Client: My target is the bacterial medium/long-chain acyl-CoA thioesterase YigI: MDIVSRVQESFDRQTFLKSMGARLDTVEEGKVSIYLEKNENLTQQTGFLHAGVTTSIADSAAGYAALTMLPEGCEVLSIEFKVNLLRPAASDRFLATGRVIKAGKQVSVVEADVVDLDSGKQVLQFQGTMIAVNP

My starting antibody Fv, numbered sequentially along each chain, is: VH: QVQLVQSGAEVKKPGASVKVSCKASGYTFTDYLMHWVRQAPGQGLEWMGRIDAEDGNTKYAPRLQDRVTMTRDTSTSTVYMELSSLRSEDTAVYYCARRDVDSPDPFDVWGQGTTVTVSS VL: DVVMTQSPLSLPVTLGQPASISCKSSQSLQLSNGINYLNWFQQRPGQSPRRLIYKGSNRDSGVPDRFSGSGSGTDFTLKISRVEAEDVGVYYCMQNLQLPFTFGQGTRLEIK

Backbone model:
Amino acid sequence: MDIVSRVQESFDRQTFLKSMGARLDTVEEGKVSIYLEKNENLTQQTGFLHAGVTTSIADSAAGYAALTMLPEGCEVLSIEFKVNLLRPAASDRFLATGRVIKAGKQVSVVEADVVDLDSGKQVLQFQGTMIAVNP
Amino acid sequence: QVQLVQSGAEVKKPGASVKVSCKASGYTFTDYLMHWVRQAPGQGLEWMGRIDAEDGNTKYAPRLQDRVTMTRDTSTSTVYMELSSLRSEDTAVYYCARRDVDSPDPFDVWGQGTTVTVSS
Amino acid sequence: DVVMTQSPLSLPVTLGQPASISCKSSQSLQLSNGINYLNWFQQRPGQSPRRLIYKGSNRDSGVPDRFSGSGSGTDFTLKISRVEAEDVGVYYCMQNLQLPFTFGQGTRLEIK
Repeated sequence: MDIVSRVQESFDRQTFLKSMGARLDTVEEGKVSIYLEKNENLTQQTGFLHAGVTTSIADSAAGYAALTMLPEGCEVLSIEFKVNLLRPAASDRFLATGRVIKAGKQVSVVEADVVDLDSGKQVLQFQGTMIAVNP
Repeated sequence: QVQLVQSGAEVKKPGASVKVSCKASGYTFTDYLMHWVRQAPGQGLEWMGRIDAEDGNTKYAPRLQDRVTMTRDTSTSTVYMELSSLRSEDTAVYYCARRDVDSPDPFDVWGQGTTVTVSS
Repeated sequence: DVVMTQSPLSLPVTLGQPASISCKSSQSLQLSNGINYLNWFQQRPGQSPRRLIYKGSNRDSGVPDRFSGSGSGTDFTLKISRVEAEDVGVYYCMQNLQLPFTFGQGTRLEIK
């Protein structure tokens, strides 16, 4: 099964991402992006997209980027991550892009960003560590 | 009180360059993108590109990418658009128009326009 | 590029009568939350464009309520319920879904 189909099948089982309306955008070896449109169910109290939402799509994009570097049948879990919230997520369309920094057999170092597609401004920076889980 | 005031009309020869300024007042300059739109005589509107006033990042229309340069000066709240290798087809009114970085809704305020005439 | 097509290109109207302008896009401008990335601008003779409608149907501040925008996806309409003399000018639709932003050809509204 190619990496695009593998990631898409895993993404389709993500009930949390589905409830947000998130969609896969691109899938390449070591790089995955997730697209999201803001809706009122995803906002914090002043109308911006909730930081948990942008964090979740960044974490998932980074995790899927790591997954593309692993053998078929493996899953990926986040061990730790840090985010910096750089700007309010004030507009309507966002893209998370996850990238592998270092692919190990068991541990991968990853990063991601979330960009406001209307302005081009980055709203979030993510760094993290992922672990491979064999079936 | 929000204003975009552009530089005056220009007459240029083919092959020259023109640099049009757009000075912002009445708002926080670095909170906005500045777009440029031109209109040839009797014609419609053409988007040329935009610059982010905060960091200077630019995006240009592919048709003009090789000839257009946008810059900004945050100390004077001014954006510049330079178009090089001018042709008679570049004769137009050039407008600046702003867009809040935190909103998709474009062009709530426009400059008054700058007529650029490329001599025939 | 997204192609925006307006009709009619010339619209003579009797004062006090309604006017309607169509704008069609070569691809959908609608987001999943129902927002449409479609704007309408008015350009009076000798003036800069002025935004009338954004997000398909929202009137900008200071725009008279005789102006309304409707439609979704690829088909949009600007309506003027009763044309006044000050409404003479050229009307443009514009998509802001993707760069480059693209305009319709314009519709010249004239009083006959």

What does the site look like?

Consultant: It is a patch of strands and loops rich in charged residues. Every structure and binding effect we discuss is computed, not measured.

Heavy-chain Asp52, Glu54 and Asp55 form salt bridges with target Lys121, while heavy-chain Glu54 and Asp102 pair with target Arg87. Light-chain residues 31 to 33 lie along the stretch around target Glu37, and light-chain Tyr37 hydrogen-bonds to target Asp92 and Asp118. Each variant is compared with the template, meaning the best design so far.

Client: What does heavy-chain Asp102→Asn + light-chain Leu31→Tyr do?

Consultant: It is predicted to impair binding severely. Heavy-chain Asn102 lacks the charge that pairs with target Arg87, and tyrosine is bulkier than the light-chain leucine resting against target Glu37 and Arg93. Either could matter, but the variant has no reliable modelled placement.

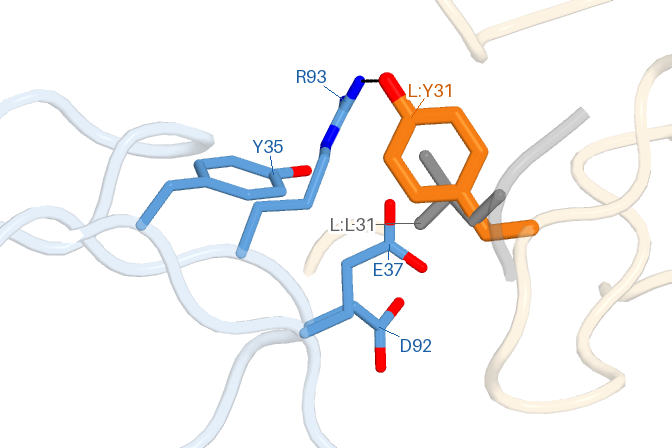
Light-chain Leu31→Tyr is shown with the old side chain gray, the new one orange, and target Tyr35, Glu37, Asp92 and Arg93 blue. Only one of the repeated predictions is pictured each time, with dashes for its possible hydrogen bonds; the text goes by what most predictions agree on, which may be fewer bonds.

Client: And light-chain Leu31→Lys + Ser32→His?

Consultant: This pair is predicted to diminish binding greatly. It replaces both the leucine's packing and the serine hydroxyl that hydrogen-bonds to target Glu37. Lysine might seem a natural partner for that glutamate, but no dependable structure supports such a pairing.

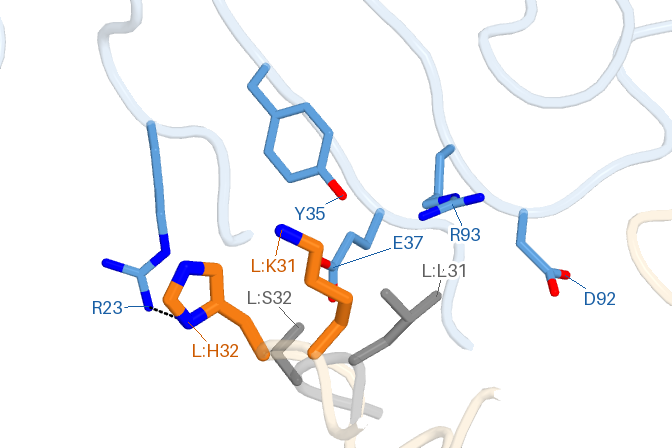
Light-chain Leu31→Lys + Ser32→His appears with target Arg23, Tyr35, Glu37 and Arg93.

Client: How about heavy-chain Asp55→Tyr + light-chain Ser32→Lys?

Consultant: Together they are predicted to impair binding sharply. The heavy chain gives up a salt bridge to target Lys121, and the light chain its hydroxyl bond to target Glu37. Where the new side chains settle is uncertain.

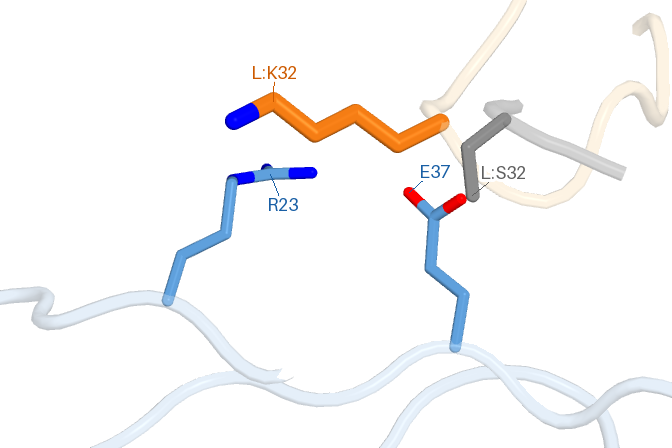
Light-chain Ser32→Lys is overlaid on the template's pose beside target Arg23 and Glu37.

Client: What about heavy-chain Val101→Ile + light-chain Tyr37→Ile?

Consultant: That variant is predicted to diminish binding by a wide margin. The heavy-chain edit modestly enlarges a side chain lying against target Lys121. The light-chain edit removes a ring that contacts target Arg93 and a hydroxyl suited to target Asp92 and Asp118. I suspect the tyrosine, though the edits are not separated and the new contacts are unknown.

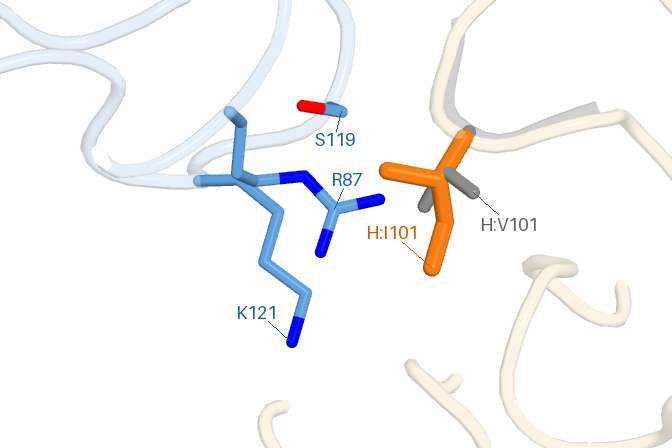
Heavy-chain Val101→Ile is drawn with target Arg87, Ser119 and Lys121.

Client: How does light-chain Ser32→Asn + Lys55→Asn fare?

Consultant: It is predicted to impair binding. The serine bonds to target Glu37, whereas the lysine only grazes target Asp92. Asparagine can hydrogen-bond too, but its reach differs from serine's and it lacks lysine's charge. Without a trustworthy pose, both explanations remain guesses.

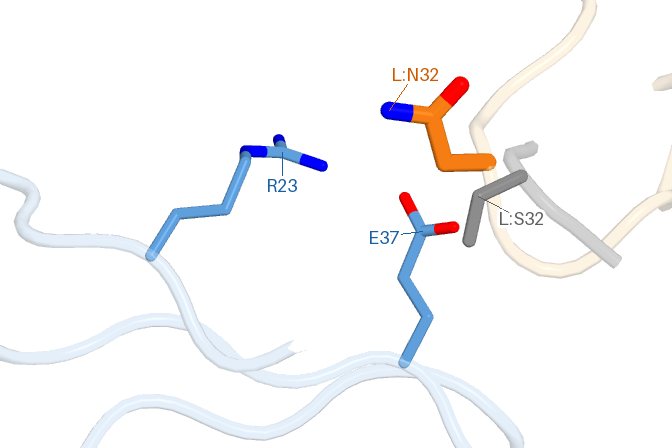
Light-chain Ser32→Asn is superimposed on the template's pose near target Arg23 and Glu37.

Client: What happens with heavy-chain Val101→Trp alone?

Consultant: This edit is predicted to diminish binding drastically. Valine fits against target Lys121, and the much larger indole may crowd that spot, although the complex is too uncertain to show a clash.

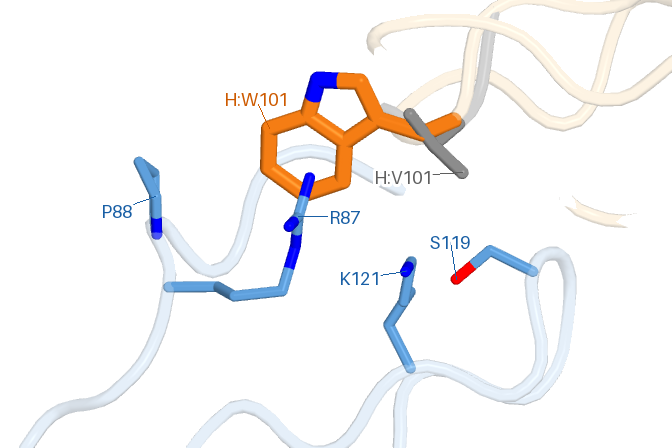
Heavy-chain Val101→Trp is laid onto the template's pose with target Arg87, Pro88, Ser119 and Lys121.

Client: And heavy-chain Asp52→Tyr + Arg99→Met?

Consultant: The combination is predicted to impair binding greatly. Tyrosine cannot reproduce the aspartate's salt bridge to target Lys121, nor methionine the arginine's hydrogen bond to the backbone of target Asp118. No clear arrangement emerges to show what they do instead.

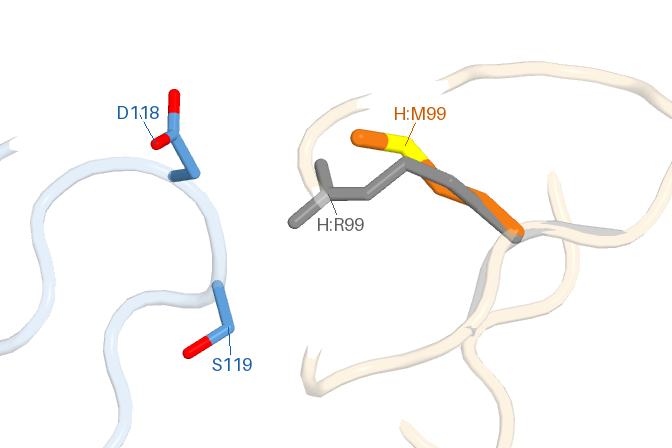
Heavy-chain Arg99→Met is overlaid on the template's pose by target Asp118 and Ser119.

Client: What about heavy-chain Asn57→Ala + light-chain Leu97→Asp?

Consultant: This variant is predicted to improve binding, and both edits enter the template. Light-chain residue 97 keeps its backbone hydrogen bond to target Arg93, and its new carboxylate adds a salt bridge to the same arginine. Heavy-chain residue 57 makes no lasting contact before or after, so the charge pair is the likelier cause, though it is not isolated.

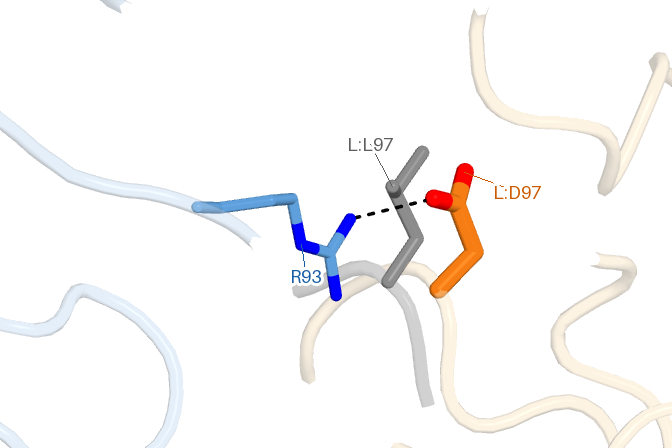
Light-chain Leu97→Asp is shown beside target Arg93.

Client: How does heavy-chain Pro104→Leu + light-chain Tyr37→Asp compare?

Consultant: It is predicted to diminish binding severely. The heavy-chain proline rests on target Asp118 and may stiffen its own loop. The light-chain edit puts an acid where tyrosine bonds to target Asp92 and Asp118, inviting repulsion. That is chemical inference, since the variant cannot be placed reliably.

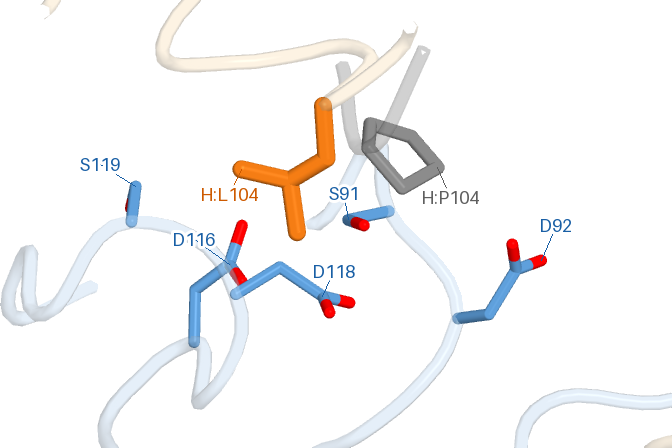
Heavy-chain Pro104→Leu is superimposed on the template's pose among target Ser91, Asp92 and Asp118.

Client: And heavy-chain Asp102→Tyr + light-chain Asn33→Asp?

Consultant: These edits are predicted to impair binding heavily. The heavy chain loses a charged partner for target Arg87, and the light chain loses an amide that hydrogen-bonds to the backbone of target Lys38. The new aspartate might also repel target Glu37, but the geometry is unresolved and neither edit can be singled out.

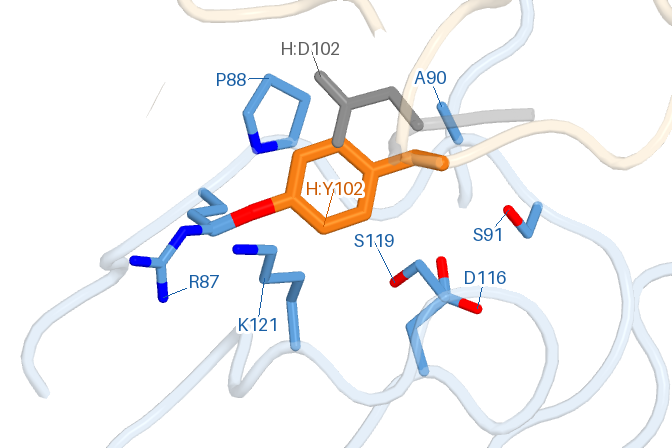
Heavy-chain Asp102→Tyr appears with target Arg87, Pro88 and Ala90.

Client: What comes of heavy-chain Leu33→Thr + Asp102→Ile?

Consultant: The pair is predicted to diminish binding. The leucine brushes target Asp118 and Ser119, while threonine makes no persistent contact. Isoleucine still touches target Ala90 but gives up the bridge to target Arg87. Elsewhere, heavy-chain Arg99 gains a salt bridge to target Asp118 and heavy-chain Val101 meets target Ser119, apparently without making up the difference.

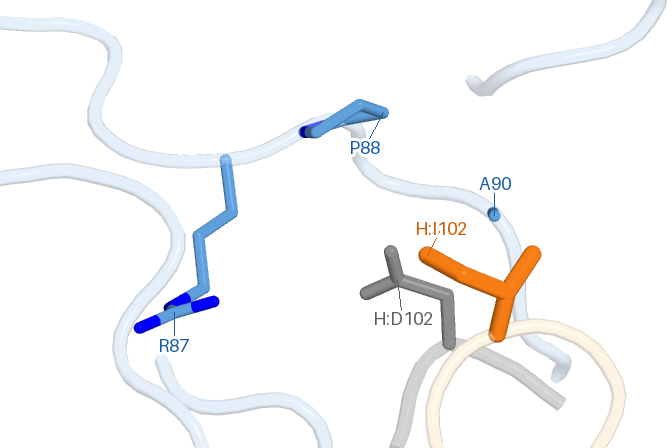
Heavy-chain Asp102→Ile is drawn beside target Arg87, Pro88 and Ala90.

Client: What does heavy-chain Asp52→Thr do by itself?

Consultant: It is predicted to impair binding drastically. Threonine is similar in size but cannot form the salt bridge with target Lys121. Its own contacts are uncertain, yet this lone edit suggests that the charge matters here.

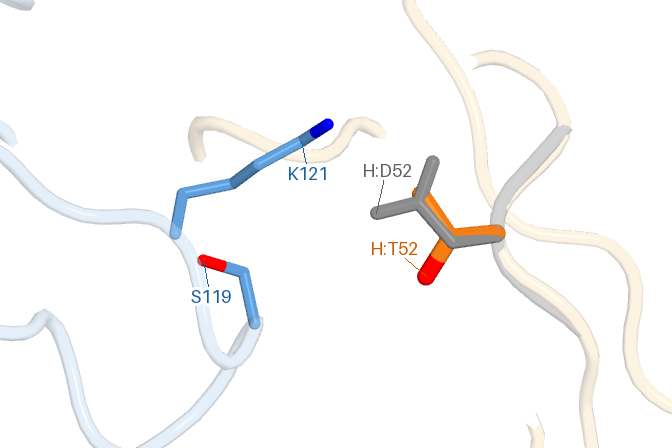
Heavy-chain Asp52→Thr is laid onto the template's pose near target Ser119 and Lys121.

Client: And light-chain Ser32→Arg?

Consultant: Binding is predicted to stay about the same. The backbone hydrogen bond to target Glu37 survives, while the side-chain bond goes. The new arginine lies against target Arg23, so added packing may offset the lost bond and the closeness of like charges.

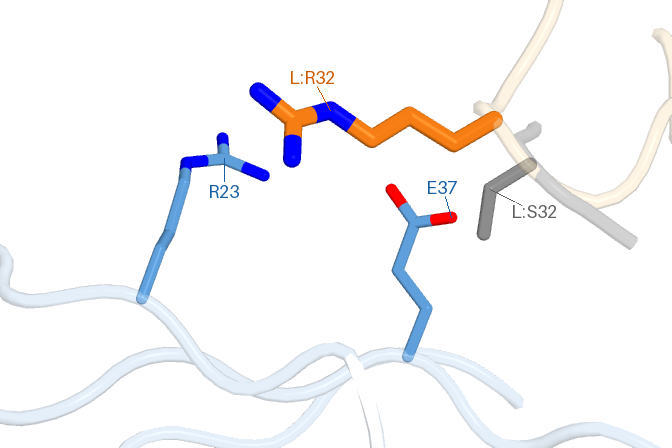
Light-chain Ser32→Arg is shown with target Arg23 and Glu37.

Client: How about heavy-chain Asp52→Leu + Ser103→Gly?

Consultant: That variant is predicted to diminish binding greatly. Leucine offers target Lys121 no charge, like the tyrosine and threonine tried there. The serine only skims target Ser91, though glycine could loosen the antibody loop. There is no credible pose to check either idea against.

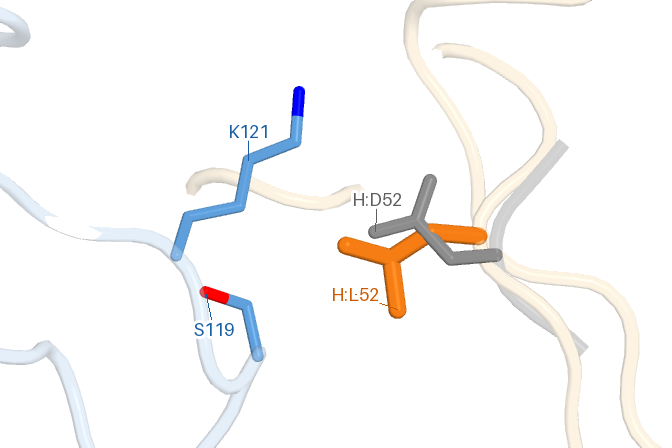
Heavy-chain Asp52→Leu appears beside target Ser119 and Lys121.

Client: What happens with light-chain Leu31→His?

Consultant: The edit is predicted to impair binding. Histidine stays against target Glu37 and hydrogen-bonds to it and to target Tyr35, but loses leucine's packing with target Arg93. Light-chain Asn33 and heavy-chain Pro104 gain contacts, while heavy-chain Asp102 comes near the like-charged target Asp116. The lost packing and that repulsion may outweigh the new bonds.

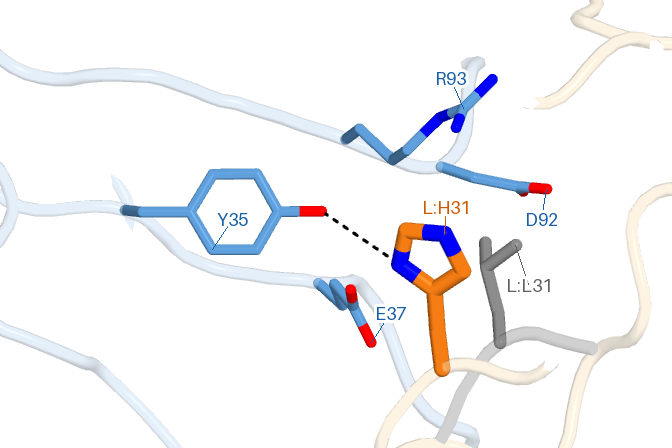
Light-chain Leu31→His is drawn among target Tyr35, Glu37, Asp92 and Arg93.

Client: And light-chain Ser32→Tyr?

Consultant: This is predicted to boost binding, so it joins the template. Tyrosine gives up serine's side-chain bond to target Glu37, keeps the backbone bond, and spreads against target Arg23, Tyr35 and Glu37. Light-chain Asn33 also gains packing and a backbone hydrogen bond with target Glu37, and light-chain Tyr37 settles against target Asp118. The ring plausibly supplies broad contact without the repulsion that arginine brings.

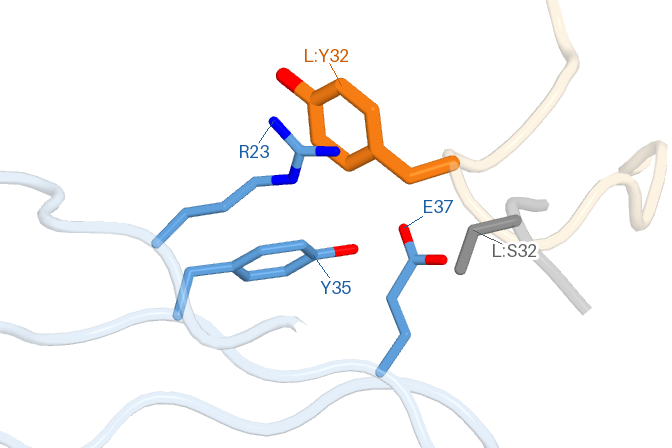
Light-chain Ser32→Tyr is shown with target Arg23, Tyr35 and Glu37.

Client: What about heavy-chain Arg99→Gln + Asp102→Tyr?

Consultant: Together they are predicted to improve binding, and both are kept. The arginine touches target Asp118 and bonds to its backbone, whereas glutamine hardly reaches it. Tyrosine trades the salt bridge to target Arg87 for packing against target Pro88 and Ala90, and heavy-chain Asp55 loses its bridge to target Lys121.

Covering that nonpolar patch may repay the losses, but the contacts do not fully explain the gain. The same tyrosine is predicted to impair binding heavily alongside light-chain Asn33→Asp on an earlier template, so context seems to matter, and neither edit earns sole credit.

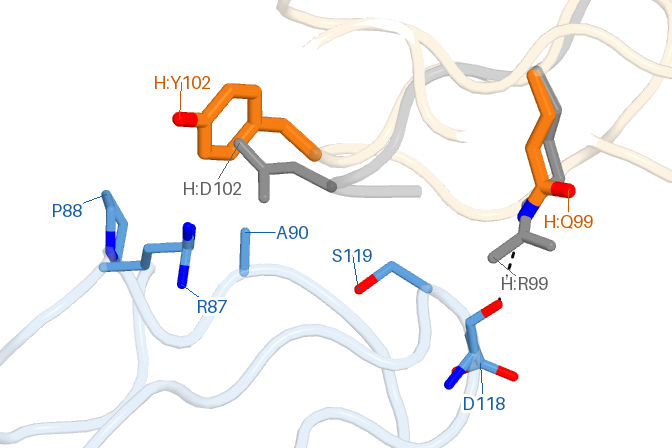
Heavy-chain Arg99→Gln + Asp102→Tyr appears with target Arg87, Pro88, Ala90 and Asp118.

Client: Which design is best overall?

Consultant: The one carrying heavy-chain Asn57→Ala + Arg99→Gln + Asp102→Tyr and light-chain Ser32→Tyr + Leu97→Asp. It is predicted to improve binding greatly over the start, with moderate confidence in the modelled interface.

Its sequence is: VH: QVQLVQSGAEVKKPGASVKVSCKASGYTFTDYLMHWVRQAPGQGLEWMGRIDAEDGATKYAPRLQDRVTMTRDTSTSTVYMELSSLRSEDTAVYYCARQDVYSPDPFDVWGQGTTVTVSS VL: DVVMTQSPLSLPVTLGQPASISCKSSQSLQLYNGINYLNWFQQRPGQSPRRLIYKGSNRDSGVPDRFSGSGSGTDFTLKISRVEAEDVGVYYCMQNDQLPFTFGQGTRLEIK

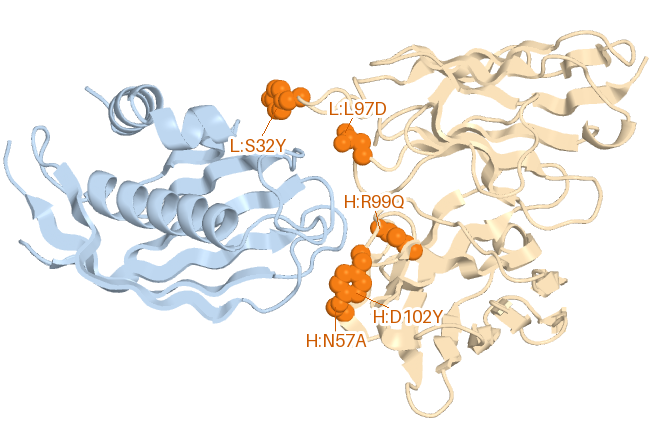
The whole final complex shows the target in pale blue, the binder in pale orange, and side chains that differ from the start as orange spheres.

Client: So what does this target want from a binder?

Consultant: The predictions favor acids facing its basic residues: heavy-chain Asp52 at target Lys121, the unedited heavy-chain Glu54 at target Arg87 and Lys121, and light-chain Asp97 at target Arg93.

Around those, they favor well-fitted packing. Light-chain Tyr32 covers target Arg23, Tyr35 and Glu37, light-chain Leu31 spans target Glu37 and Arg93, and compact heavy-chain Val101 meets target Lys121. Heavy-chain Tyr102, accompanied by Gln99, covers target Pro88 and Ala90. They also favor keeping light-chain Tyr37 for its bonds to target Asp92 and Asp118, along with light-chain Asn33 and heavy-chain Pro104, though that evidence comes from paired edits.

They argue against removing the charge at heavy-chain 52, putting tryptophan at heavy-chain 101, or exchanging light-chain Leu31 for a polar residue, even one that adds hydrogen bonds. More tentatively, they discourage acids at light-chain 33 and 37, close to the target's own carboxylates.